# Substitutions in a minibinder against a PKD domain-containing protein

Target, a PKD domain-containing protein from Microbacteriaceae: MVVGLPTNFYADAQTSVVSTTLLGTPAEVRFTPVSFIWDHGDGSTITSGTGGATWASLGLPEFSETATSHVFDRAGDYTISLTILYSAEYRIGGGAWQALAGTVPSTSPPLTASAKAAKTVLVADDCGRRRISPGC

Starting minibinder, 66 residues: PPSKSRDERIKDIFIRILEAEKRDNVRLMVEGPDKGNKEGPEAKPDPKQMEEDLKAALEELAALLA

In silico complex, binder last:
Amino acid sequence: MVVGLPTNFYADAQTSVVSTTLLGTPAEVRFTPVSFIWDHGDGSTITSGTGGATWASLGLPEFSETATSHVFDRAGDYTISLTILYSAEYRIGGGAWQALAGTVPSTSPPLTASAKAAKTVLVADDCGRRRISPGC
Amino acid sequence: PPSKSRDERIKDIFIRILEAEKRDNVRLMVEGPDKGNKEGPEAKPDPKQMEEDLKAALEELAALLA
Repeated sequence: MVVGLPTNFYADAQTSVVSTTLLGTPAEVRFTPVSFIWDHGDGSTITSGTGGATWASLGLPEFSETATSHVFDRAGDYTISLTILYSAEYRIGGGAWQALAGTVPSTSPPLTASAKAAKTVLVADDCGRRRISPGC
Repeated sequence: PPSKSRDERIKDIFIRILEAEKRDNVRLMVEGPDKGNKEGPEAKPDPKQMEEDLKAALEELAALLA
């Protein structure tokens, strides 16, 4: 992760259906992700309505802000976690789906990562390869 | 009698179902030049035990709702 630049976080969370059969009758549960809560381990917590995607999938350059990105202000080691809130529905015997009131939370295993300053490429490069200033 | 309401029992079963399934559905990912995608120590339950727990929870739900 690069200090001062967006780091793109994302999750591949999909609607899922779990089923079994009781005495020849199907029992089904459907979980739908409805909220994503990102704890970046630096005192910041962000809520998004989507799990995000890679920069490439979004058609964005590297280091672009996304709905699920975060900028770390300081170098250090951070523990990042994601909690997904699911809506849940159930049905027995293939009838109409019945909704559970409220949401059911699921928290990802924590991810640890280091944020580092971009020392020579970003700070010292006022005549860098991607931009040329007249005073170089 | 110190029993939970029917709605509370249903919610508890759903939490059990989600916990039995969450290991397959949720992956936090990071994108950048740093390869700091290190998971902490991973305690993996026995996959067969997870399937049995999931089935038991679903069957309990079906019986409760019938």

The site lay mostly on the target's strands. The binder's first helix presented Phe14, Ile17 and Leu18 to a hydrophobic surface including target Val29, Phe31, Tyr86, Tyr90 and Val104. Its second helix reached target Val18 through Leu22, and its short strand, Met29 to Glu31, formed backbone hydrogen bonds with target Asn8 and Tyr10.

All structures and binding outcomes here are computed predictions, with no assay behind them. Each mutant was built on and compared with the baseline, the best design up to that point.

## Ile10 to Ala, Pro33 to Ser

Ile10 to Ala with Pro33 to Ser left predicted binding unchanged. In the first helix, alanine lost a marginal contact with target Leu100. The loop serine exchanged proline's contacts with target Val2 and Phe63 for a backbone hydrogen bond at target Met1. Neither was kept.

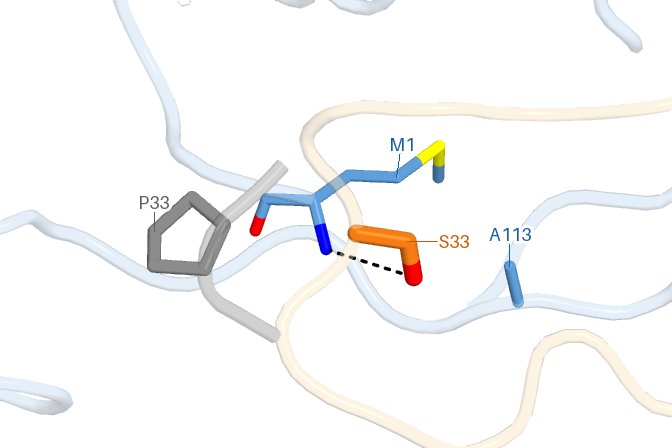
Pro33 to Ser near target Met1 and Ala113, with the old binder laid onto the new pose: old side chain gray, new orange, target residues blue. These views use one predicted model apiece and draw its polar contacts as dashes; only those that persist from model to model count as bonds in the text.

## Ala63 to Met

Predicted binding was unchanged by Ala63 to Met, in the second helix. Both residues only grazed target Leu22, so the added length apparently found nothing to fill. Alanine stayed.

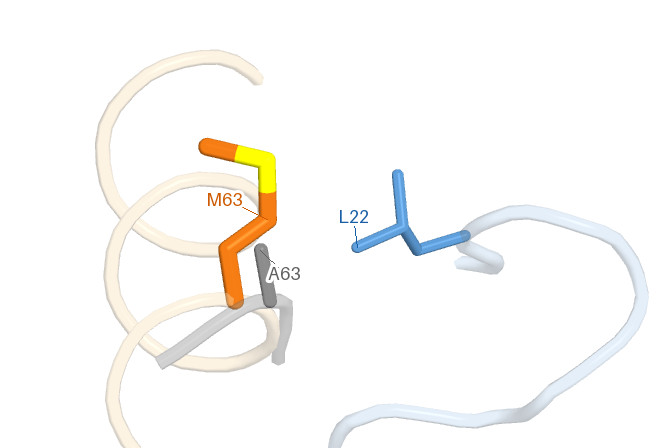
Ala63 to Met beside target Leu22.

## Lys22 to Thr

Lys22 to Thr made no appreciable difference to predicted binding. The loop lysine had skimmed target Ser106, whereas threonine hydrogen-bonded to it and rested against target Tyr86. These new contacts brought no net gain, and lysine remained.

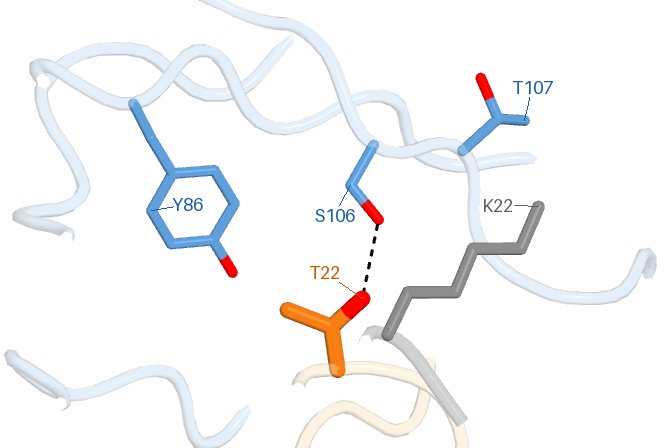
Lys22 to Thr with target Tyr86, Ser106 and Thr107.

## Glu31 to Met, Gly32 to Val

With Glu31 to Met and Gly32 to Val, predicted binding held level. Methionine preserved the strand's backbone pairing with target Asn8 and lay against target Tyr10, Thr54 and Trp55, but lost glutamate's other hydrogen bonds. Valine, like glycine, hardly met the target. Both were set aside.

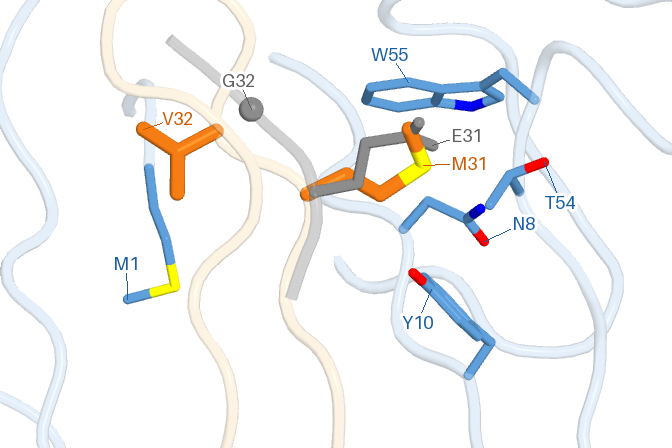
Glu31 to Met and Gly32 to Val with target Met1, Asn8, Tyr10, Thr54 and Trp55.

## Glu31 to Asp, Gly36 to Ala

Glu31 to Asp plus Gly36 to Ala left predicted binding unchanged. The shorter acid maintained the hydrogen bonds to target Asn8 and Trp55, while the loop alanine lost only faint contacts with target Leu111 through Ala113. The baseline stood.

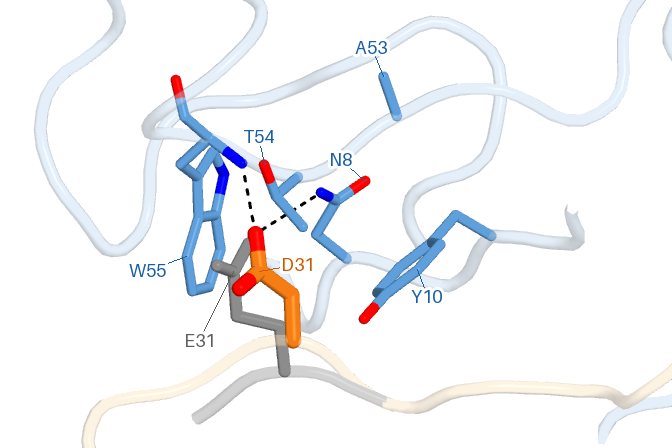
Glu31 to Asp with target Asn8, Tyr10, Thr54 and Trp55.

## Lys22 to Arg, Met29 to Leu

Predicted binding was about the same after Lys22 to Arg and Met29 to Leu, though the mutant's placement on the target was uncertain. Whether leucine retained methionine's pairing with target Tyr10, or arginine reached target Ser106, could not be judged. Neither was adopted.

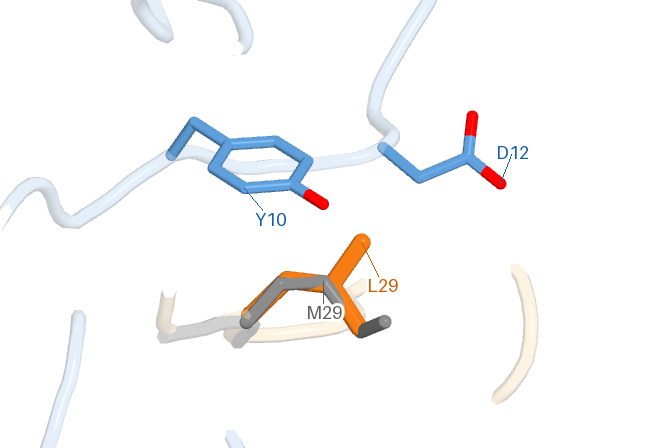
Met29 to Leu near target Tyr10 and Asp12.

## Glu21 to Met, Glu31 to Met

Glu21 to Met together with Glu31 to Met did not shift predicted binding. In the first helix, Met21 added target Phe31 to the existing contact with target Val18. Met31 touched only target Trp55, losing even the backbone pairing. Gain and loss may have cancelled, and both glutamates stayed.

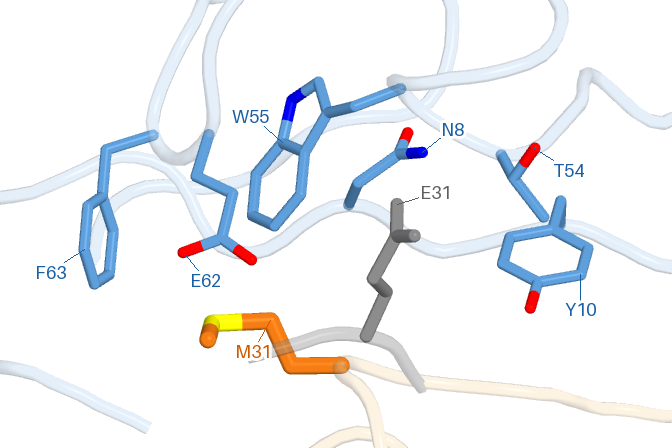
Glu31 to Met with target Asn8, Tyr10, Thr54 and Trp55.

## Ile15 to Gln, Gly32 to Pro

Ile15 to Gln and Gly32 to Pro improved predicted binding. In the first helix, glutamine kept isoleucine's contact with target Val104 and added a hydrogen bond to the backbone of target Pro105. Where glycine had merely brushed target Trp55, proline nestled against it and target Phe63. Proline suits aromatic surfaces and may also have stiffened the loop, but the substitutions' contributions could not be separated. Both entered the baseline.

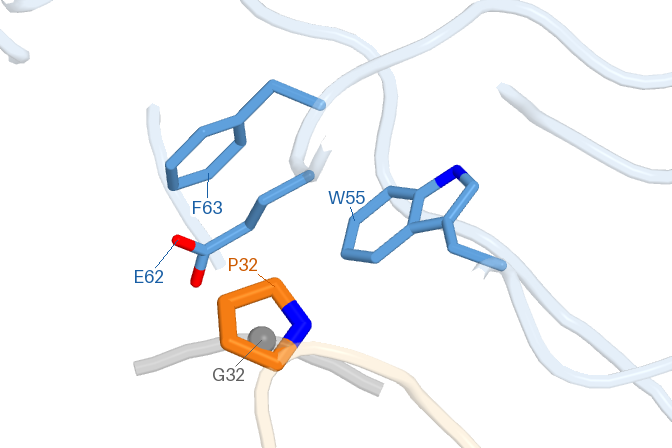
Gly32 to Pro with target Trp55, Glu62 and Phe63.

## Glu19 to Leu, Leu28 to Ile

Predicted binding was unchanged with Glu19 to Leu and Leu28 to Ile. Position 19 made no lasting target contact either way. Just before the strand, Ile28 occupied much the same hydrophobic patch as leucine, around target Trp38, Ile80 and Leu111, exchanging target Phe9 for Leu82. Neither was retained.

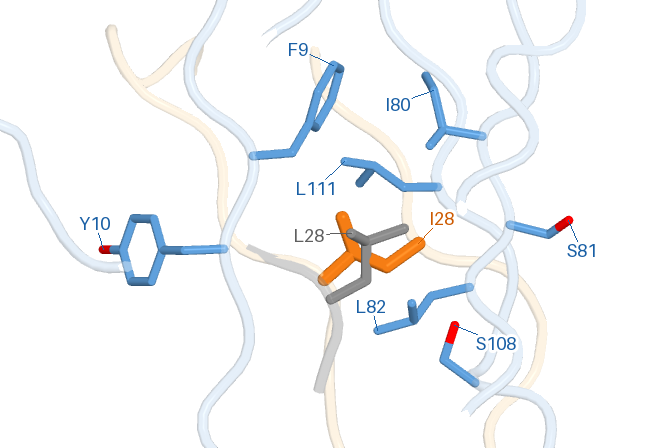
Leu28 to Ile with target Phe9, Ile80, Ser81, Leu82 and Leu111.

## Asn37 to Lys, Glu42 to Ala

Asn37 to Lys with Glu42 to Ala, both in the long loop, left predicted binding where it was. Lysine held target Leu111 but lost Ala113, and alanine gave up target Pro109. The lost contacts seemed to matter little. The baseline was kept.

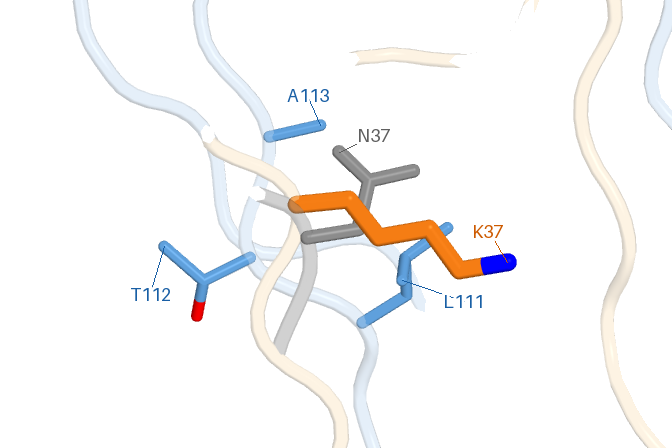
Asn37 to Lys with target Leu111, Thr112 and Ala113.

## Phe14 to Ile

Phe14 to Ile, alone, greatly improved predicted binding. Isoleucine retained target Val29, Phe31, Tyr90 and Leu100, losing Ala88. Along the same helix, binder Ile10, Lys11 and Ile17 gained contacts with target Tyr90, Val104 and Val18, respectively. A smaller but still substantial hydrophobe may have let the helix seat better, although the contacts alone did not explain so large a gain. This mutant became the baseline.

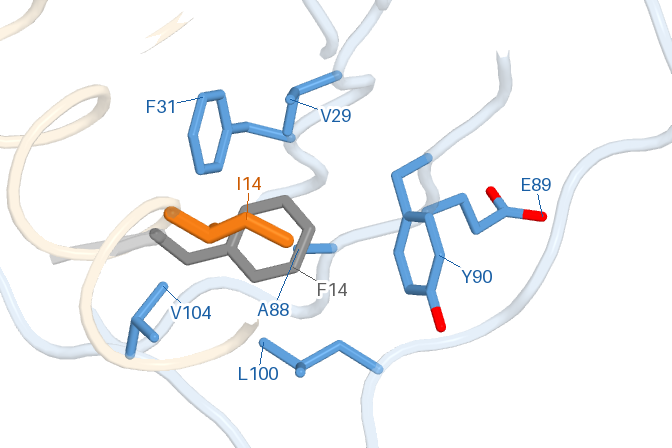
Phe14 to Ile with target Val29, Phe31, Ala88, Tyr90 and Leu100.

## Leu18 to Gln, Ala62 to Glu

Predicted binding was reduced by Leu18 to Gln with Ala62 to Glu. Glutamine hydrogen-bonded to the backbone of target Val104 but lost target Tyr86 and Ser106, and binder Gln15 lost its hydrogen bond. In the second helix, glutamate met target Leu23, where alanine had grazed target Ala27 and Ile92. Both put polar groups against hydrophobic surface, so either could have been responsible. Both were discarded.

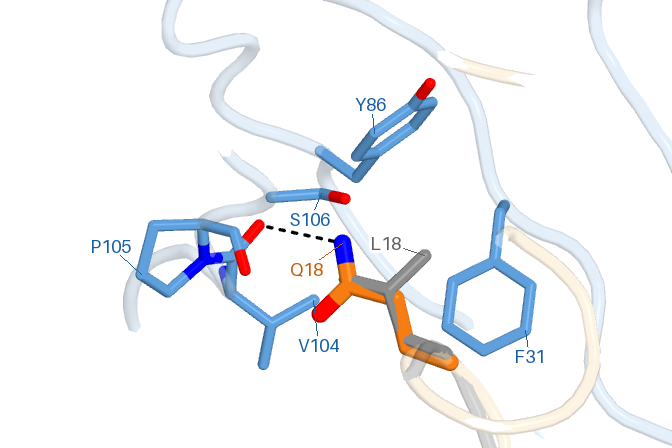
Leu18 to Gln with target Phe31, Tyr86, Val104 and Ser106.

## Ile10 to His, Glu31 to Val

Ile10 to His and Glu31 to Val sharply reduced predicted binding, and the mutant could not be placed reliably. Isoleucine had rested on target Tyr90, and glutamate had hydrogen-bonded to target Asn8 and Trp55. Both positions had tolerated other substitutions on an earlier baseline, and the cause remained unresolved. Neither was kept.

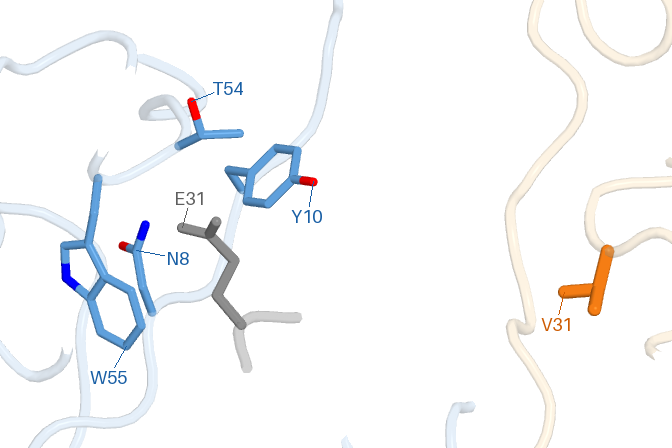
Glu31 to Val near target Asn8, Tyr10, Thr54 and Trp55, with the mutant laid onto the baseline's pose.

## Glu39 to Tyr, Leu58 to Phe

With Glu39 to Tyr and Leu58 to Phe, predicted binding improved. The loop tyrosine settled against target Leu111, which glutamate had only skimmed. In the second helix, phenylalanine kept leucine's contacts with target Val18, Ser19 and Thr20 and extended to target Leu22, Ala27, Glu28 and Val29. Broad rings plausibly covered these surfaces better, though neither was tested alone. Both joined the baseline.

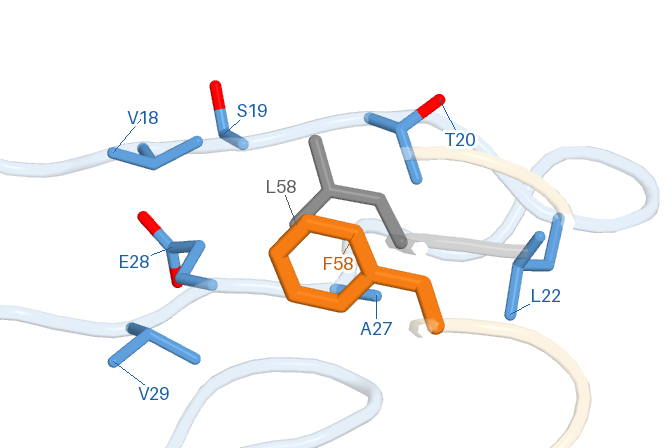
Leu58 to Phe with target Val18, Ser19, Thr20, Leu22, Ala27, Glu28 and Val29.

## Asn25 to Met, Glu42 to Phe

Asn25 to Met plus Glu42 to Phe left predicted binding unchanged. Neither residue at loop position 25 engaged the target steadily, and phenylalanine simply took over glutamate's contact with target Pro109. Neither was carried forward.

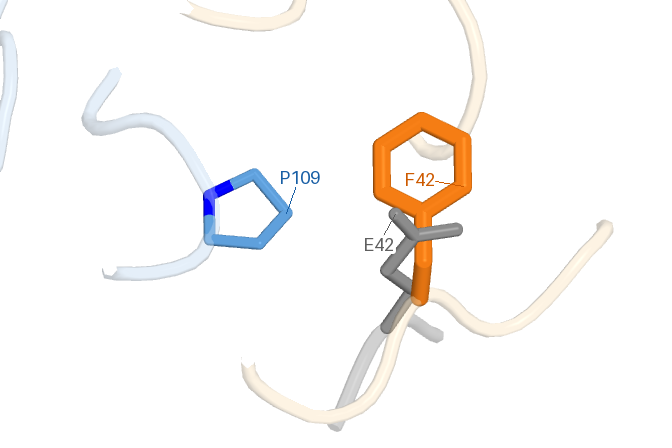
Glu42 to Phe beside target Pro109.

## Ile14 to Gly, Leu28 to Met

Predicted binding was greatly reduced by Ile14 to Gly with Leu28 to Met. Glycine lost target Val29 and Tyr90 and scarcely reached isoleucine's other partners, whereas methionine kept leucine's contacts and added target Phe9 and Trp38. Glycine was the likelier cause, since it removes hydrophobic bulk and tends to destabilize helices, but it was not isolated. Both were dropped.

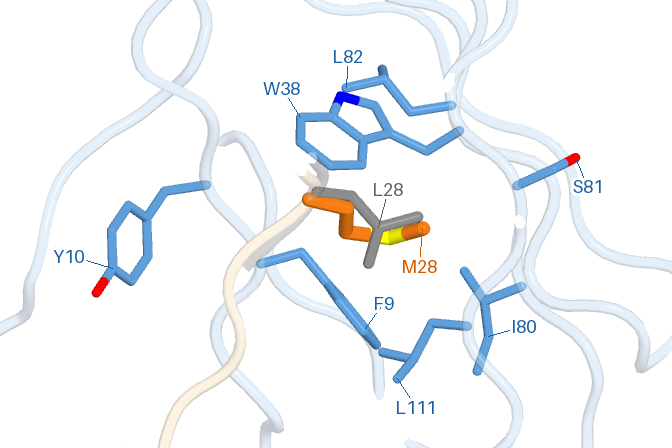
Leu28 to Met with target Phe9, Trp38, Ile80, Leu82 and Leu111.

## Glu42 to Phe, Ala43 to Pro

Glu42 to Phe with Ala43 to Pro had no clear effect on predicted binding. Phenylalanine again matched glutamate's contact with target Pro109, and proline, like alanine, found no stable partner. The baseline stood.

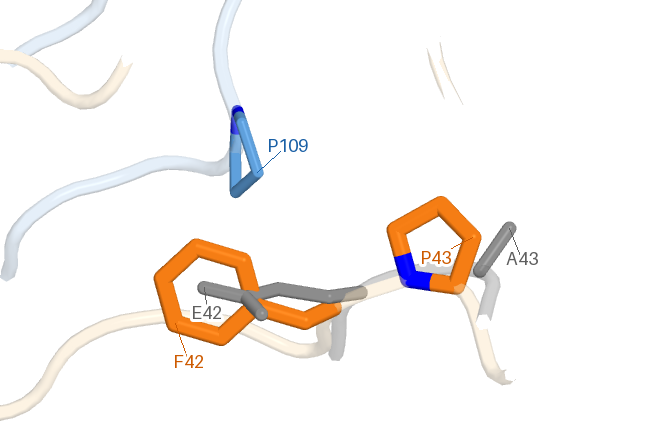
Glu42 to Phe and Ala43 to Pro near target Pro109.

## The final design

The best design carried Phe14 to Ile, Ile15 to Gln, Gly32 to Pro, Glu39 to Tyr and Leu58 to Phe. Its predicted binding was greatly improved over the start, and its interface was modelled with confidence.

Final sequence: PPSKSRDERIKDIIQRILEAEKRDNVRLMVEPPDKGNKYGPEAKPDPKQMEEDLKAAFEELAALLA

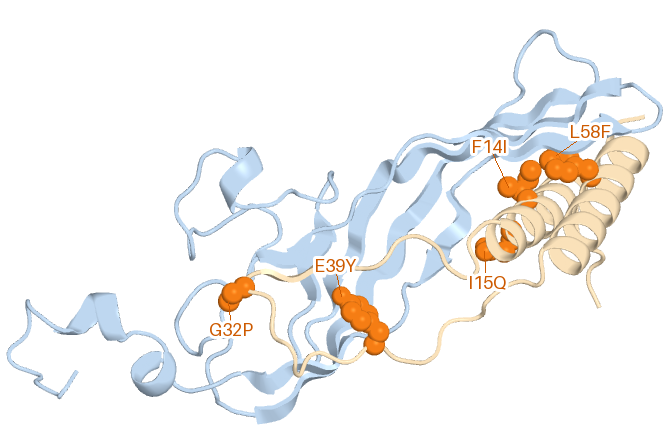
The whole final complex, target pale blue and binder pale orange, with side chains that differ from the start as orange spheres.

## What this target wants from a binder

The predictions favored a hydrophobic first-helix face against target Val29, Phe31, Tyr86, Tyr90 and Val104. The clearest preference was isoleucine over phenylalanine at binder position 14, supported by Ile10, Ile17 and Leu18. Position 28 accepted leucine or isoleucine against target Ile80 and Leu111. The adjoining strand paired with target Asn8 and Tyr10, and position 31 tolerated glutamate, aspartate or methionine.

Two further preferences emerged only as pairs. One was glutamine at binder position 15, reaching the backbone of target Pro105, with proline at 32 against target Trp55 and Phe63. The other was aromatics at binder positions 39 and 58, covering target Leu111 and the surface from target Val18 to Val29.

The predictions disfavored Gly14 with Met28, Gln18 with Glu62, and His10 with Val31 in the binder. They also gave no reason to add hydrophobic bulk at peripheral binder positions 19, 25, 42 or 63.